# Side-chain swaps in a minibinder against a YabP/YqfC family sporulation protein

The target is a YabP/YqfC family sporulation protein from Candidatus Coproplasma.

Target sequence: MEDKQGAAKGEHTLSIENTKRITATGIEGVRDFSPAQFTLIYAGGRITVGGSDMKITAFSKQTGAFSATGQIGSVKYSSAGEGLRKKLLK

Starting binder sequence: SRKKLEKKAEKILKKALKKLRKKLKKLGIPAYGRIMELAEGRLANQGYFISELIQNAYDNGFNFEPNLSDEEFLAEVEADLDEIVDEIAEEAAQ

Computed backbone of the complex, before any changes:
């Protein structure tokens, strides 16, 4: 069986257009979605996108393709999510 | 129909919530009630995300996954939710 399109060896792409639209390939999941923030999972870690009025327009786990619109203010790469016990202490 | 697809996705989400509760009970962790509340919130956010995908597909056509049937979409939802349940349970154990 062939690897997913655009993610044949753990590769991913991320493209931001005019701070208003974000598209990505190689995405394995979406977590913690809200109009202010969401997290994308890829083979190498996680991408947290922050902003306002964020709306997911498409996601396919099968192809690894993702798109969203909104006012994008930040993009941060990280390796892992925060533990739930840690969230309770804050 | 859109409503029928949303109802089926909601049933899958309810099954995932039951699985999550079982896994968290097995962990025997301190502050179980508050951790359960956070974990359920995480899964509910996934439900909202799924509802947004369905709404977008019906409002704008299935432009992102035009060949995906409702049944294929629901199978992906179930698999994704099962994976997320495992992920949340791992985070709760940390």
């Amino acid at each position: 069986m062939e690897d997913k399109q655009g993610a044949a060896k753990g590769e991913h792409t991320l493209s931001i257009e005019n701070t208003k639209r974000i598209t990505a390939t190689g995405i394995e999941g979406v977590r913690d979605f809200s109009p202010a923030q969401f997290t994308l999972i890829y083979a190498g870690g996680r991408i947290t996108v922050g902003g306002s009025d964020m709306k997911i327009t498409a996601f396919s786990k099968q192809t690894g393709a993702f798109s969203a619109t909104g006012q994008i203010g930040s993009v941060k790469y990280s390796s892992a999510g925060e533990g739930l016990r840690k969230k309770l202490l804050k | 129909s859109r409503k029928k697809l949303e109802k089926k996705a909601e049933k899958i989400l309810k099954k995932a919530l039951k699985k999550l509760r079982k896994k968290l009970k097995k962990l025997g962790i301190p502050a179980y009630g508050r951790i359960m509340e956070l974990a359920e919130g995480r899964l509910a956010n996934q439900g909202y995300f799924i509802s947004e995908l369905i709404q977008n597909a019906y409002d704008n056509g299935f432009n992102f996954e035009p060949n995906l049937s409702d049944e294929e979409f629901l199978a992906e939802v179930e698999a994704d939710l099962d994976e997320i349940v495992d992920e949340i349970a791992e985070e709760a154990a940390q």

The structures described here are computed, and every statement about binding is inferred from them rather than measured.

1. Swapping binder arginine 42 to lysine gives a predicted gain over the starting design. Both side chains, on the binder's second helix, form a salt bridge with target Asp32 while lying near the similarly charged target Lys87. Elsewhere, binder Gln46 comes to rest against target Arg31 and binder Glu91 against target Leu84, while binder Glu65 leaves target Ser60. Since position 42 keeps its partners, its own contacts do not explain the gain. This variant becomes the working design.

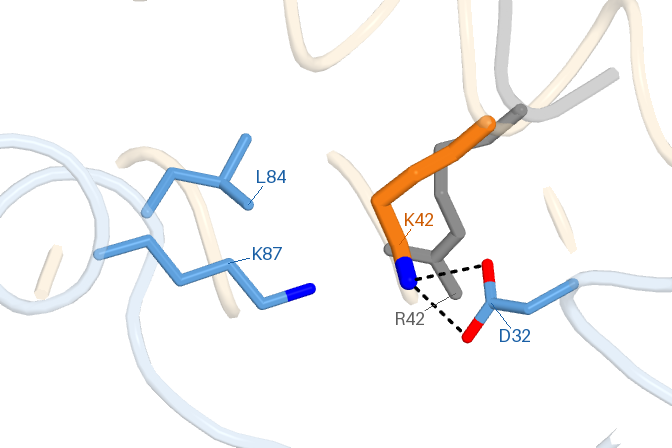
Arginine 42 to lysine beside target Asp32, Leu84 and Lys87, with the old side chain in gray, the new one in orange and target residues in blue, as in all close-ups. In every panel, a dashed line is a polar contact in that particular model; the text counts only contacts that most of the models share.

2. With binder isoleucine 84 changed to phenylalanine, predicted affinity increases. This third-helix position lies against target Arg31 before and after, but a flat aromatic ring may suit an arginine better, offering a broad face to its charged end. Binder Asn45, Asn56 and Glu76 also gain hydrogen bonds to the target backbone at Phe33, Thr57 and Lys61, respectively, although binder Gln46 and Tyr48 give up some packing. Phe84 joins the working design.

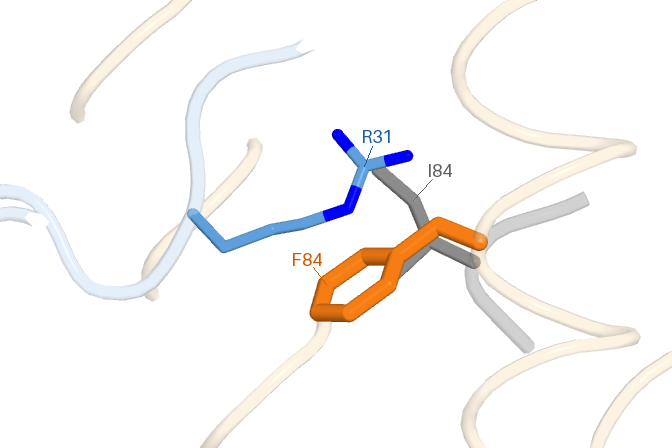
Isoleucine 84 to phenylalanine, with target Arg31.

3. Changing binder isoleucine 35 to leucine leaves predicted affinity essentially unchanged. From the second helix, either residue nestles against Leu84, Arg85 and Leu88 of a target helix. This largely hydrophobic patch appears to accept both shapes of an equally sized aliphatic side chain. The working design keeps Ile35.

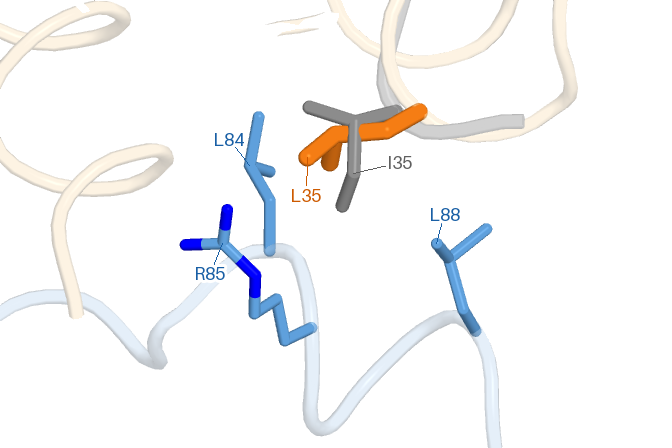
Isoleucine 35 to leucine, with target Leu84, Arg85 and Leu88.

4. Three binder swaps together, alanine 39 to isoleucine, glutamine 46 to methionine and glutamate 83 to tryptophan, bring a large predicted loss. The variant cannot be placed reliably on the target. In the working design, Ala39 grazes target Leu84, Gln46 hydrogen-bonds to the backbone of target Val30, and Glu83 forms a salt bridge with target Lys61. The replacements are poorly suited to those polar roles and add bulk, but the loss cannot be assigned to any one of them. None is kept.

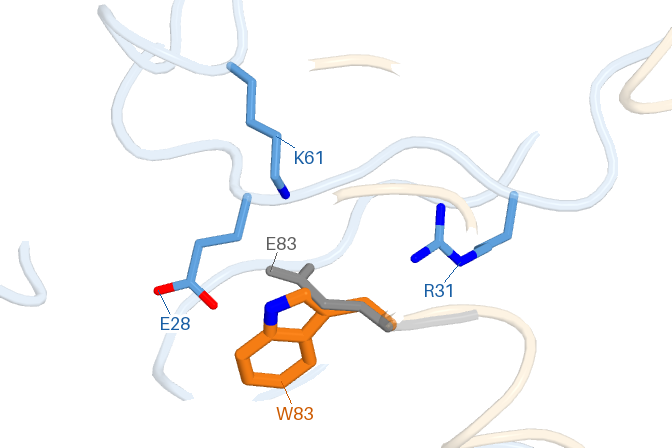
Glutamate 83 to tryptophan, with the variant laid onto the earlier design's pose near target Glu28, Arg31 and Lys61.

5. When binder leucine 68 goes to phenylalanine, phenylalanine 84 to isoleucine and glutamine 94 to lysine, predicted affinity falls. Loop position 68 only brushes target Gln62 with either residue, and the terminal Lys94 settles against target Gly83, where glutamine made glancing contact. Ile84 still meets target Arg31, but without the ring. Undoing the gain of variant 2 is a plausible cause, although the other swaps may contribute. The working design stays as it is.

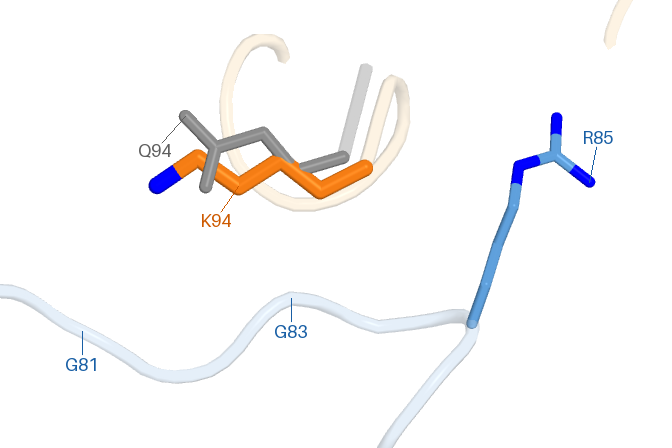
Glutamine 94 to lysine, with target Gly81, Gly83 and Arg85.

6. Shortening binder glutamate 87 to aspartate is predicted to weaken binding. From the third helix, glutamate forms salt bridges with both Arg31 and Arg46 of the target, whereas aspartate reaches only Arg31. New contacts from binder Glu76 and Ala79 to target Ser60 and Lys61 do not compensate. The charge is the same, so side-chain reach probably matters here. Glu87 is retained.

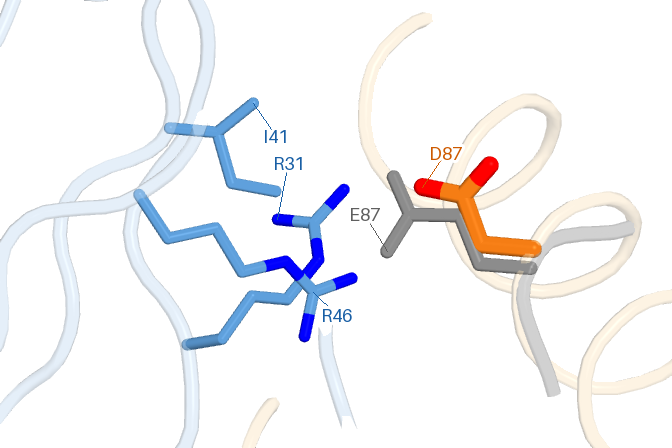
Glutamate 87 to aspartate, with target Arg31, Ile41 and Arg46.

7. Changing binder lysine 7 to glutamate, phenylalanine 49 to glycine and glutamate 65 to aspartate is predicted to destabilize the complex severely. No dependable binding position emerges. Lys7 has no lasting contact with the target and Glu65 only skims target Thr63, but Phe49, on the second helix, sits among the hydrophobic target residues Val30, Phe33, Ile56 and Phe59. Glycine would vacate that site and could loosen the helix, making it the likeliest cause, though it is not tested alone. The variant is discarded.

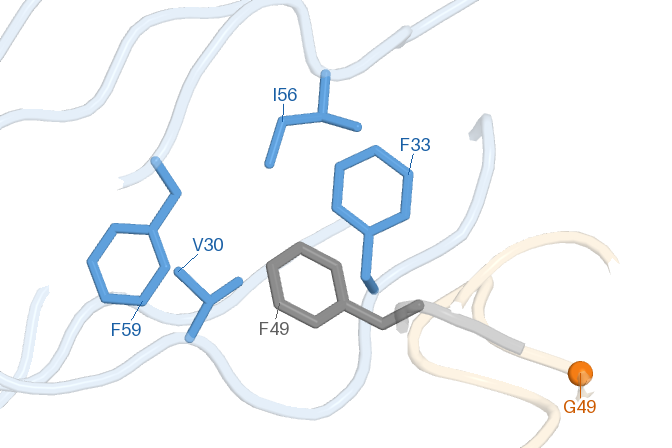
Phenylalanine 49 to glycine, with the variant laid onto the earlier design's pose near target Val30, Phe33, Ile56 and Phe59.

8. Replacing binder glutamine 46 with glutamate makes predicted affinity fall sharply. The new side chain forms a salt bridge with target Arg31, but the hydrogen bond to the backbone of target Val30 disappears. Glutamine's amide can donate a hydrogen bond to a backbone carbonyl, which a charged carboxylate cannot. That interaction seems to be worth more than another acid near Arg31. Gln46 stays.

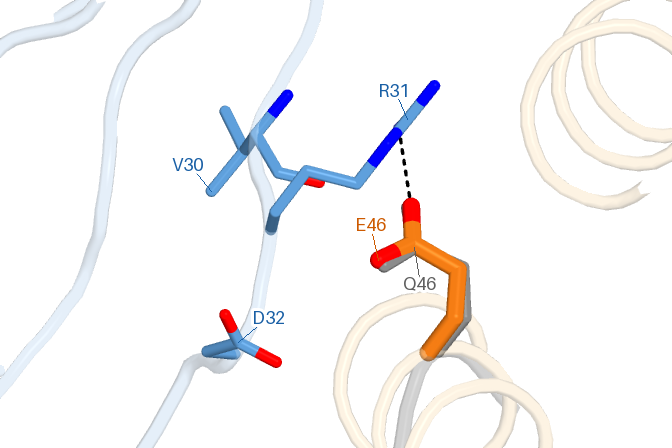
Glutamine 46 to glutamate, with target Val30, Arg31 and Asp32.

9. The swap of binder glutamate 91 to aspartate is predicted to be roughly neutral. Near the end of the third helix, the shorter residue loses the salt bridge with target Arg46 and the packing against target Leu84, yet keeps the hydrogen bond between its own backbone and that of Leu84. Binder Glu76 meanwhile gains contact with target Ser60. The salt bridge from position 91 therefore looks dispensable. The working design retains Glu91.

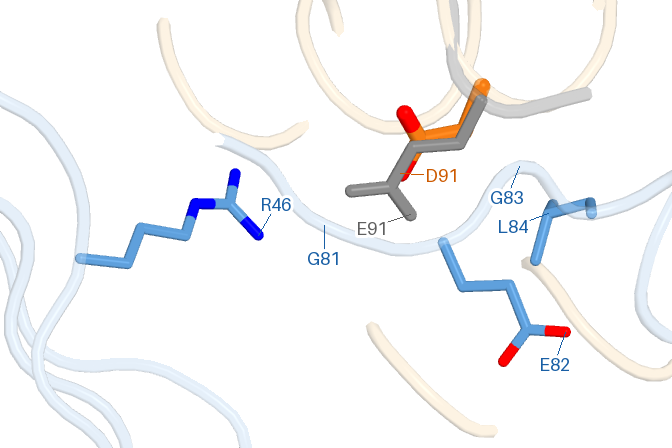
Glutamate 91 to aspartate, with target Arg46, Gly81, Glu82, Gly83 and Leu84.

10. A large predicted loss follows the swap of binder glutamate 91 to tyrosine. The ring lies against target Leu84 and Arg85, but both the Arg46 salt bridge and the backbone hydrogen bond to Leu84 are gone. Binder Arg34 also parts from target Leu88, and binder Ile35 from target Leu84. Aspartate gives up the same salt bridge without penalty, so the more likely problem is a bulky ring disturbing the backbone pairing and the seating of the target helix. Tyrosine is not adopted.

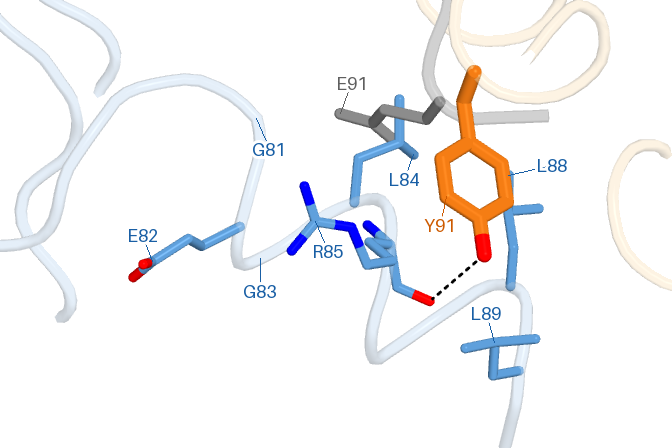
Glutamate 91 to tyrosine, with target Gly81 through Arg85, Leu88 and Leu89.

11. Predicted affinity decreases when binder tyrosine 48 is changed to isoleucine. Tyrosine, on the second helix, makes only light contact with target Phe33 and Pro35, and isoleucine makes none that persists. Binder Leu53 also loses its contact with target Phe59. The ring may help seat this helix along the edge of the hydrophobic site, which a shorter, branched side chain might do less well. Tyr48 is kept.

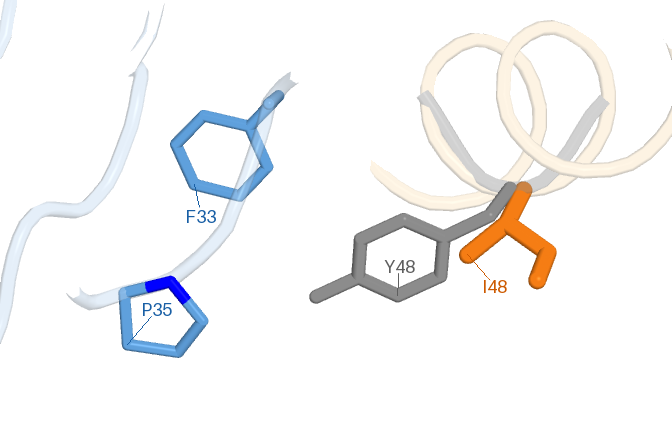
Tyrosine 48 to isoleucine, with target Phe33 and Pro35.

12. Swapping binder glutamate 87 to lysine is predicted to weaken binding greatly. The modelled complex is too uncertain for new contacts to be read. Glutamate pairs with target Arg31 and Arg46, so lysine would replace attraction with repulsion. Together with the milder loss for aspartate, this suggests that the position needs negative charge first and length second. The working design is unchanged.

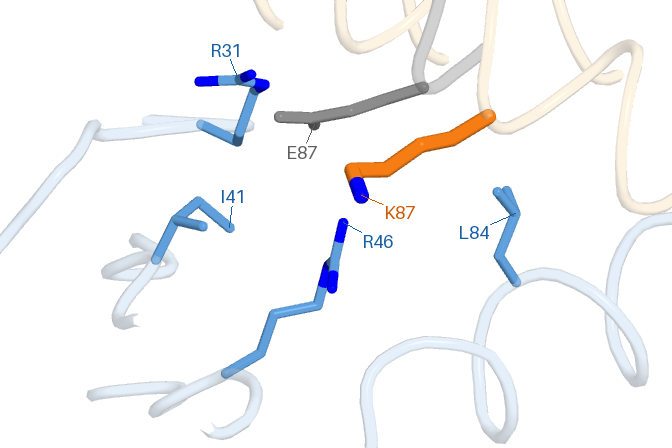
Glutamate 87 to lysine, with target Arg31, Ile41, Arg46 and Leu84.

13. Combining binder glutamine 46 to aspartate, glutamate 65 to leucine and glutamate 76 to threonine causes a steep drop in predicted affinity. The binder has no well-defined placement. Asp46 lacks the amide that bonds to the target Val30 backbone, echoing variant 8. Thr76 may be too short to reproduce the hydrogen bonds and packing that Glu76 makes with target Lys61 and Gln62, while Glu65 has little contact to lose. These effects cannot be separated, and all three swaps are dropped.

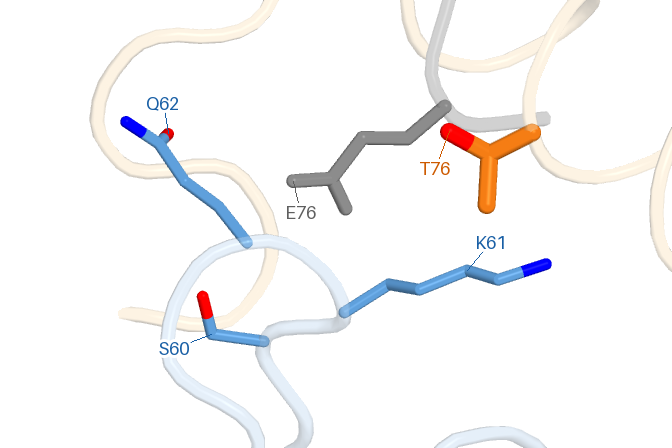
Glutamate 76 to threonine, with target Ser60, Lys61 and Gln62.

14. Changing binder aspartate 80 to threonine is predicted to destabilize the complex markedly. In the working design, this third-helix aspartate forms a salt bridge with target Arg31, whereas neutral threonine merely grazes target Lys61. Binder Asn56, Glu76 and Glu91 also lose contacts with target Thr57, Gln62 and Leu84, respectively. The acid probably helps hold the binder against this basic surface, with effects beyond its immediate partner. Asp80 remains.

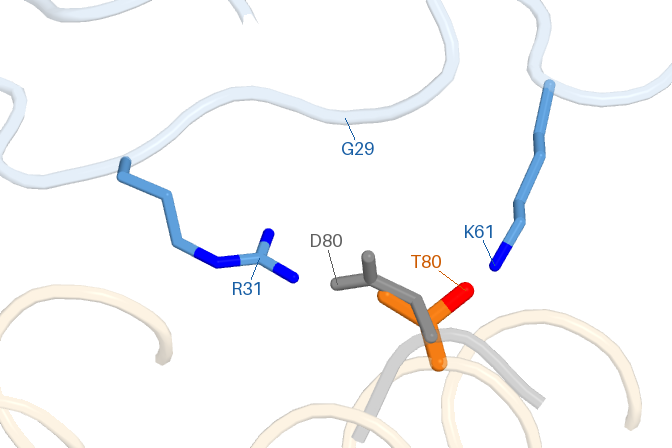
Aspartate 80 to threonine, with target Gly29, Arg31 and Lys61.

15. With binder lysine 42 changed to arginine, aspartate 59 to glutamate and phenylalanine 62 to isoleucine, predicted affinity rises. Arg42 keeps the salt bridge with target Asp32 and sits near target Lys87, while positions 59 and 62 have no persistent target contact before or after. Binder Leu38 gains packing against target Leu84 and Lys87, and binder Glu91 meets target Glu82 while losing its salt bridge with target Arg46. No single swap can be credited, particularly as the opposite swap at 42 gives a predicted gain in variant 1. All three enter the working design.

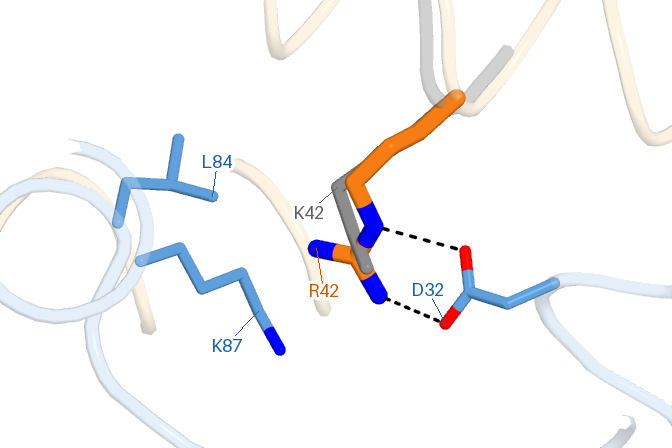
Lysine 42 to arginine, with target Asp32, Leu84 and Lys87.

16. Replacing binder arginine 42 with tryptophan gives a large predicted loss. The ring rests against target Leu84 and Lys87, but the salt bridge with target Asp32 is forfeited. Binder Ile35, Leu53 and Asn56, spread along the same helix, also lose contacts. Both arginine and lysine pair with Asp32, suggesting that a flexible, positive side chain serves this position better than hydrophobic bulk. Arg42 is retained.

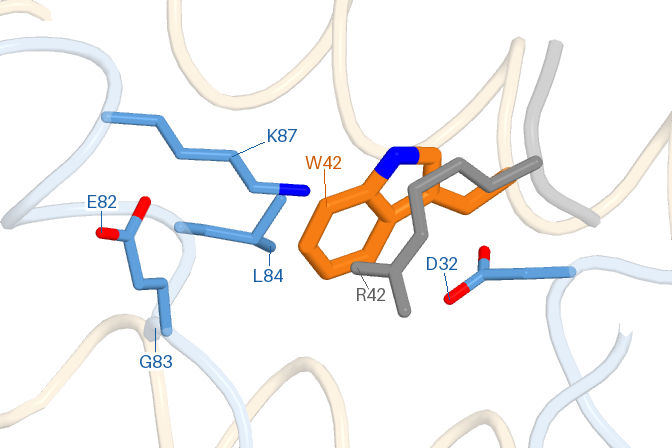
Arginine 42 to tryptophan, with target Asp32, Glu82, Gly83, Leu84 and Lys87.

17. Predicted affinity decreases sharply with binder glutamate 65 changed to aspartate, phenylalanine 84 to tyrosine and isoleucine 88 to valine. Tyr84 still lies against target Arg31 and adds a hydrogen bond to target Asp32, while positions 65 and 88 remain in marginal contact with the target. However, binder Ile35 and Leu38 lose packing against the target helix, and binder Arg42 comes near the positive target Arg46. These changes may outweigh the new hydrogen bond and a restored salt bridge from binder Glu91 to target Arg46, but the responsible swap is unresolved. None is carried forward.

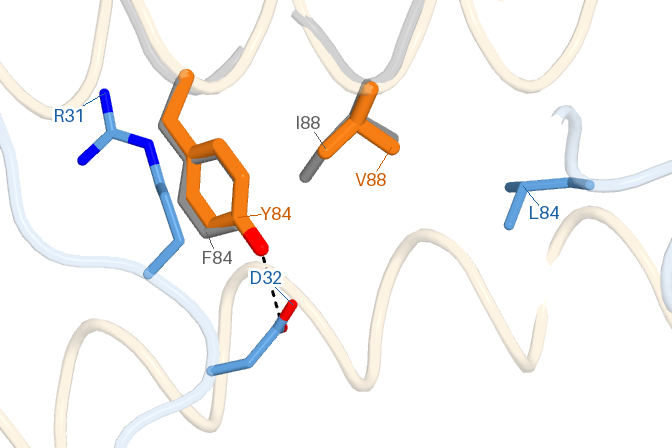
Phenylalanine 84 to tyrosine and isoleucine 88 to valine, with target Arg31, Asp32 and Leu84.

18. Swapping binder glutamate 10 to lysine is predicted to weaken binding. Neither residue, on the first helix, stays in contact with the target, and the only interface change is that binder Glu91 leaves target Glu82. The contacts offer no clear explanation, although reversing a charge in this lysine-rich helix could affect the binder's own fold. Glu10 is kept.

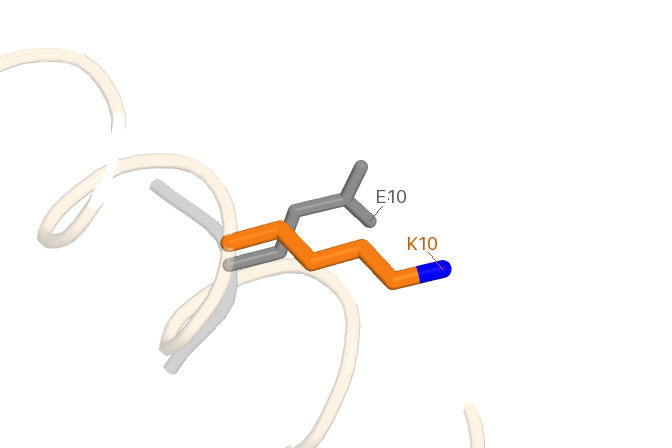
Glutamate 10 to lysine, with no target residue close enough to be drawn.

The best design overall is variant 15, which shows a large predicted gain over the start and a confidently modelled interface. It differs from the starting binder by Glu59, Ile62 and Phe84, since position 42 has returned to arginine.

Final binder sequence: SRKKLEKKAEKILKKALKKLRKKLKKLGIPAYGRIMELAEGRLANQGYFISELIQNAYENGINFEPNLSDEEFLAEVEADLDEFVDEIAEEAAQ

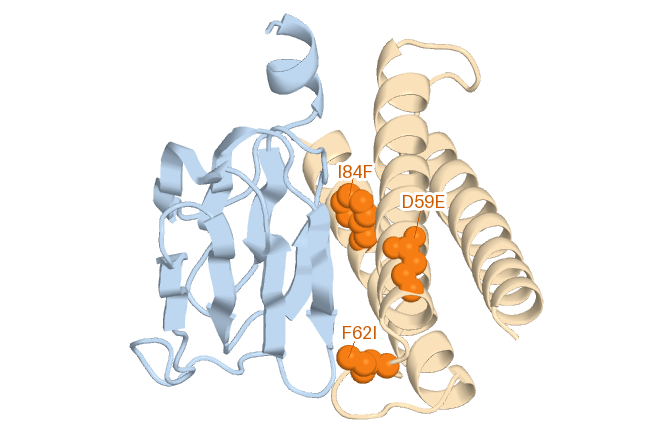
The whole final complex, with the target in pale blue, the binder in pale orange and the side chains that differ from the start as orange spheres.

Against this target, the predictions favor a binder whose second helix covers two hydrophobic patches. Binder Phe49 and Leu53 occupy the site formed by target Val30, Phe33, Ile56 and Phe59, with the ring of binder Tyr48 preferred over isoleucine at its edge. Binder Ile35 and Leu38 cover target Leu84 and Leu88, and leucine serves equally well at 35. Between these patches, the binder does best with a positive side chain at 42 for target Asp32 and a glutamine at 46 for the target Val30 backbone.

On the third helix, the predictions favor acids facing the target's basic residues. Binder Asp80 and a full-length Glu87 pair with target Arg31, which also prefers phenylalanine to isoleucine at binder position 84. Binder Glu83 and Glu76 engage target Lys61 and its loop, though neither is tested alone. Position 91 accepts glutamate or aspartate, both of which preserve the backbone bond to target Leu84.

The predictions argue against removing the charge at binder position 80, reversing it at 87, placing an acid at 46, or putting a bulky ring at 42 or 91. Stripping the side chain from 49 also looks risky. A new salt bridge or added packing is not expected to help when it displaces these interactions.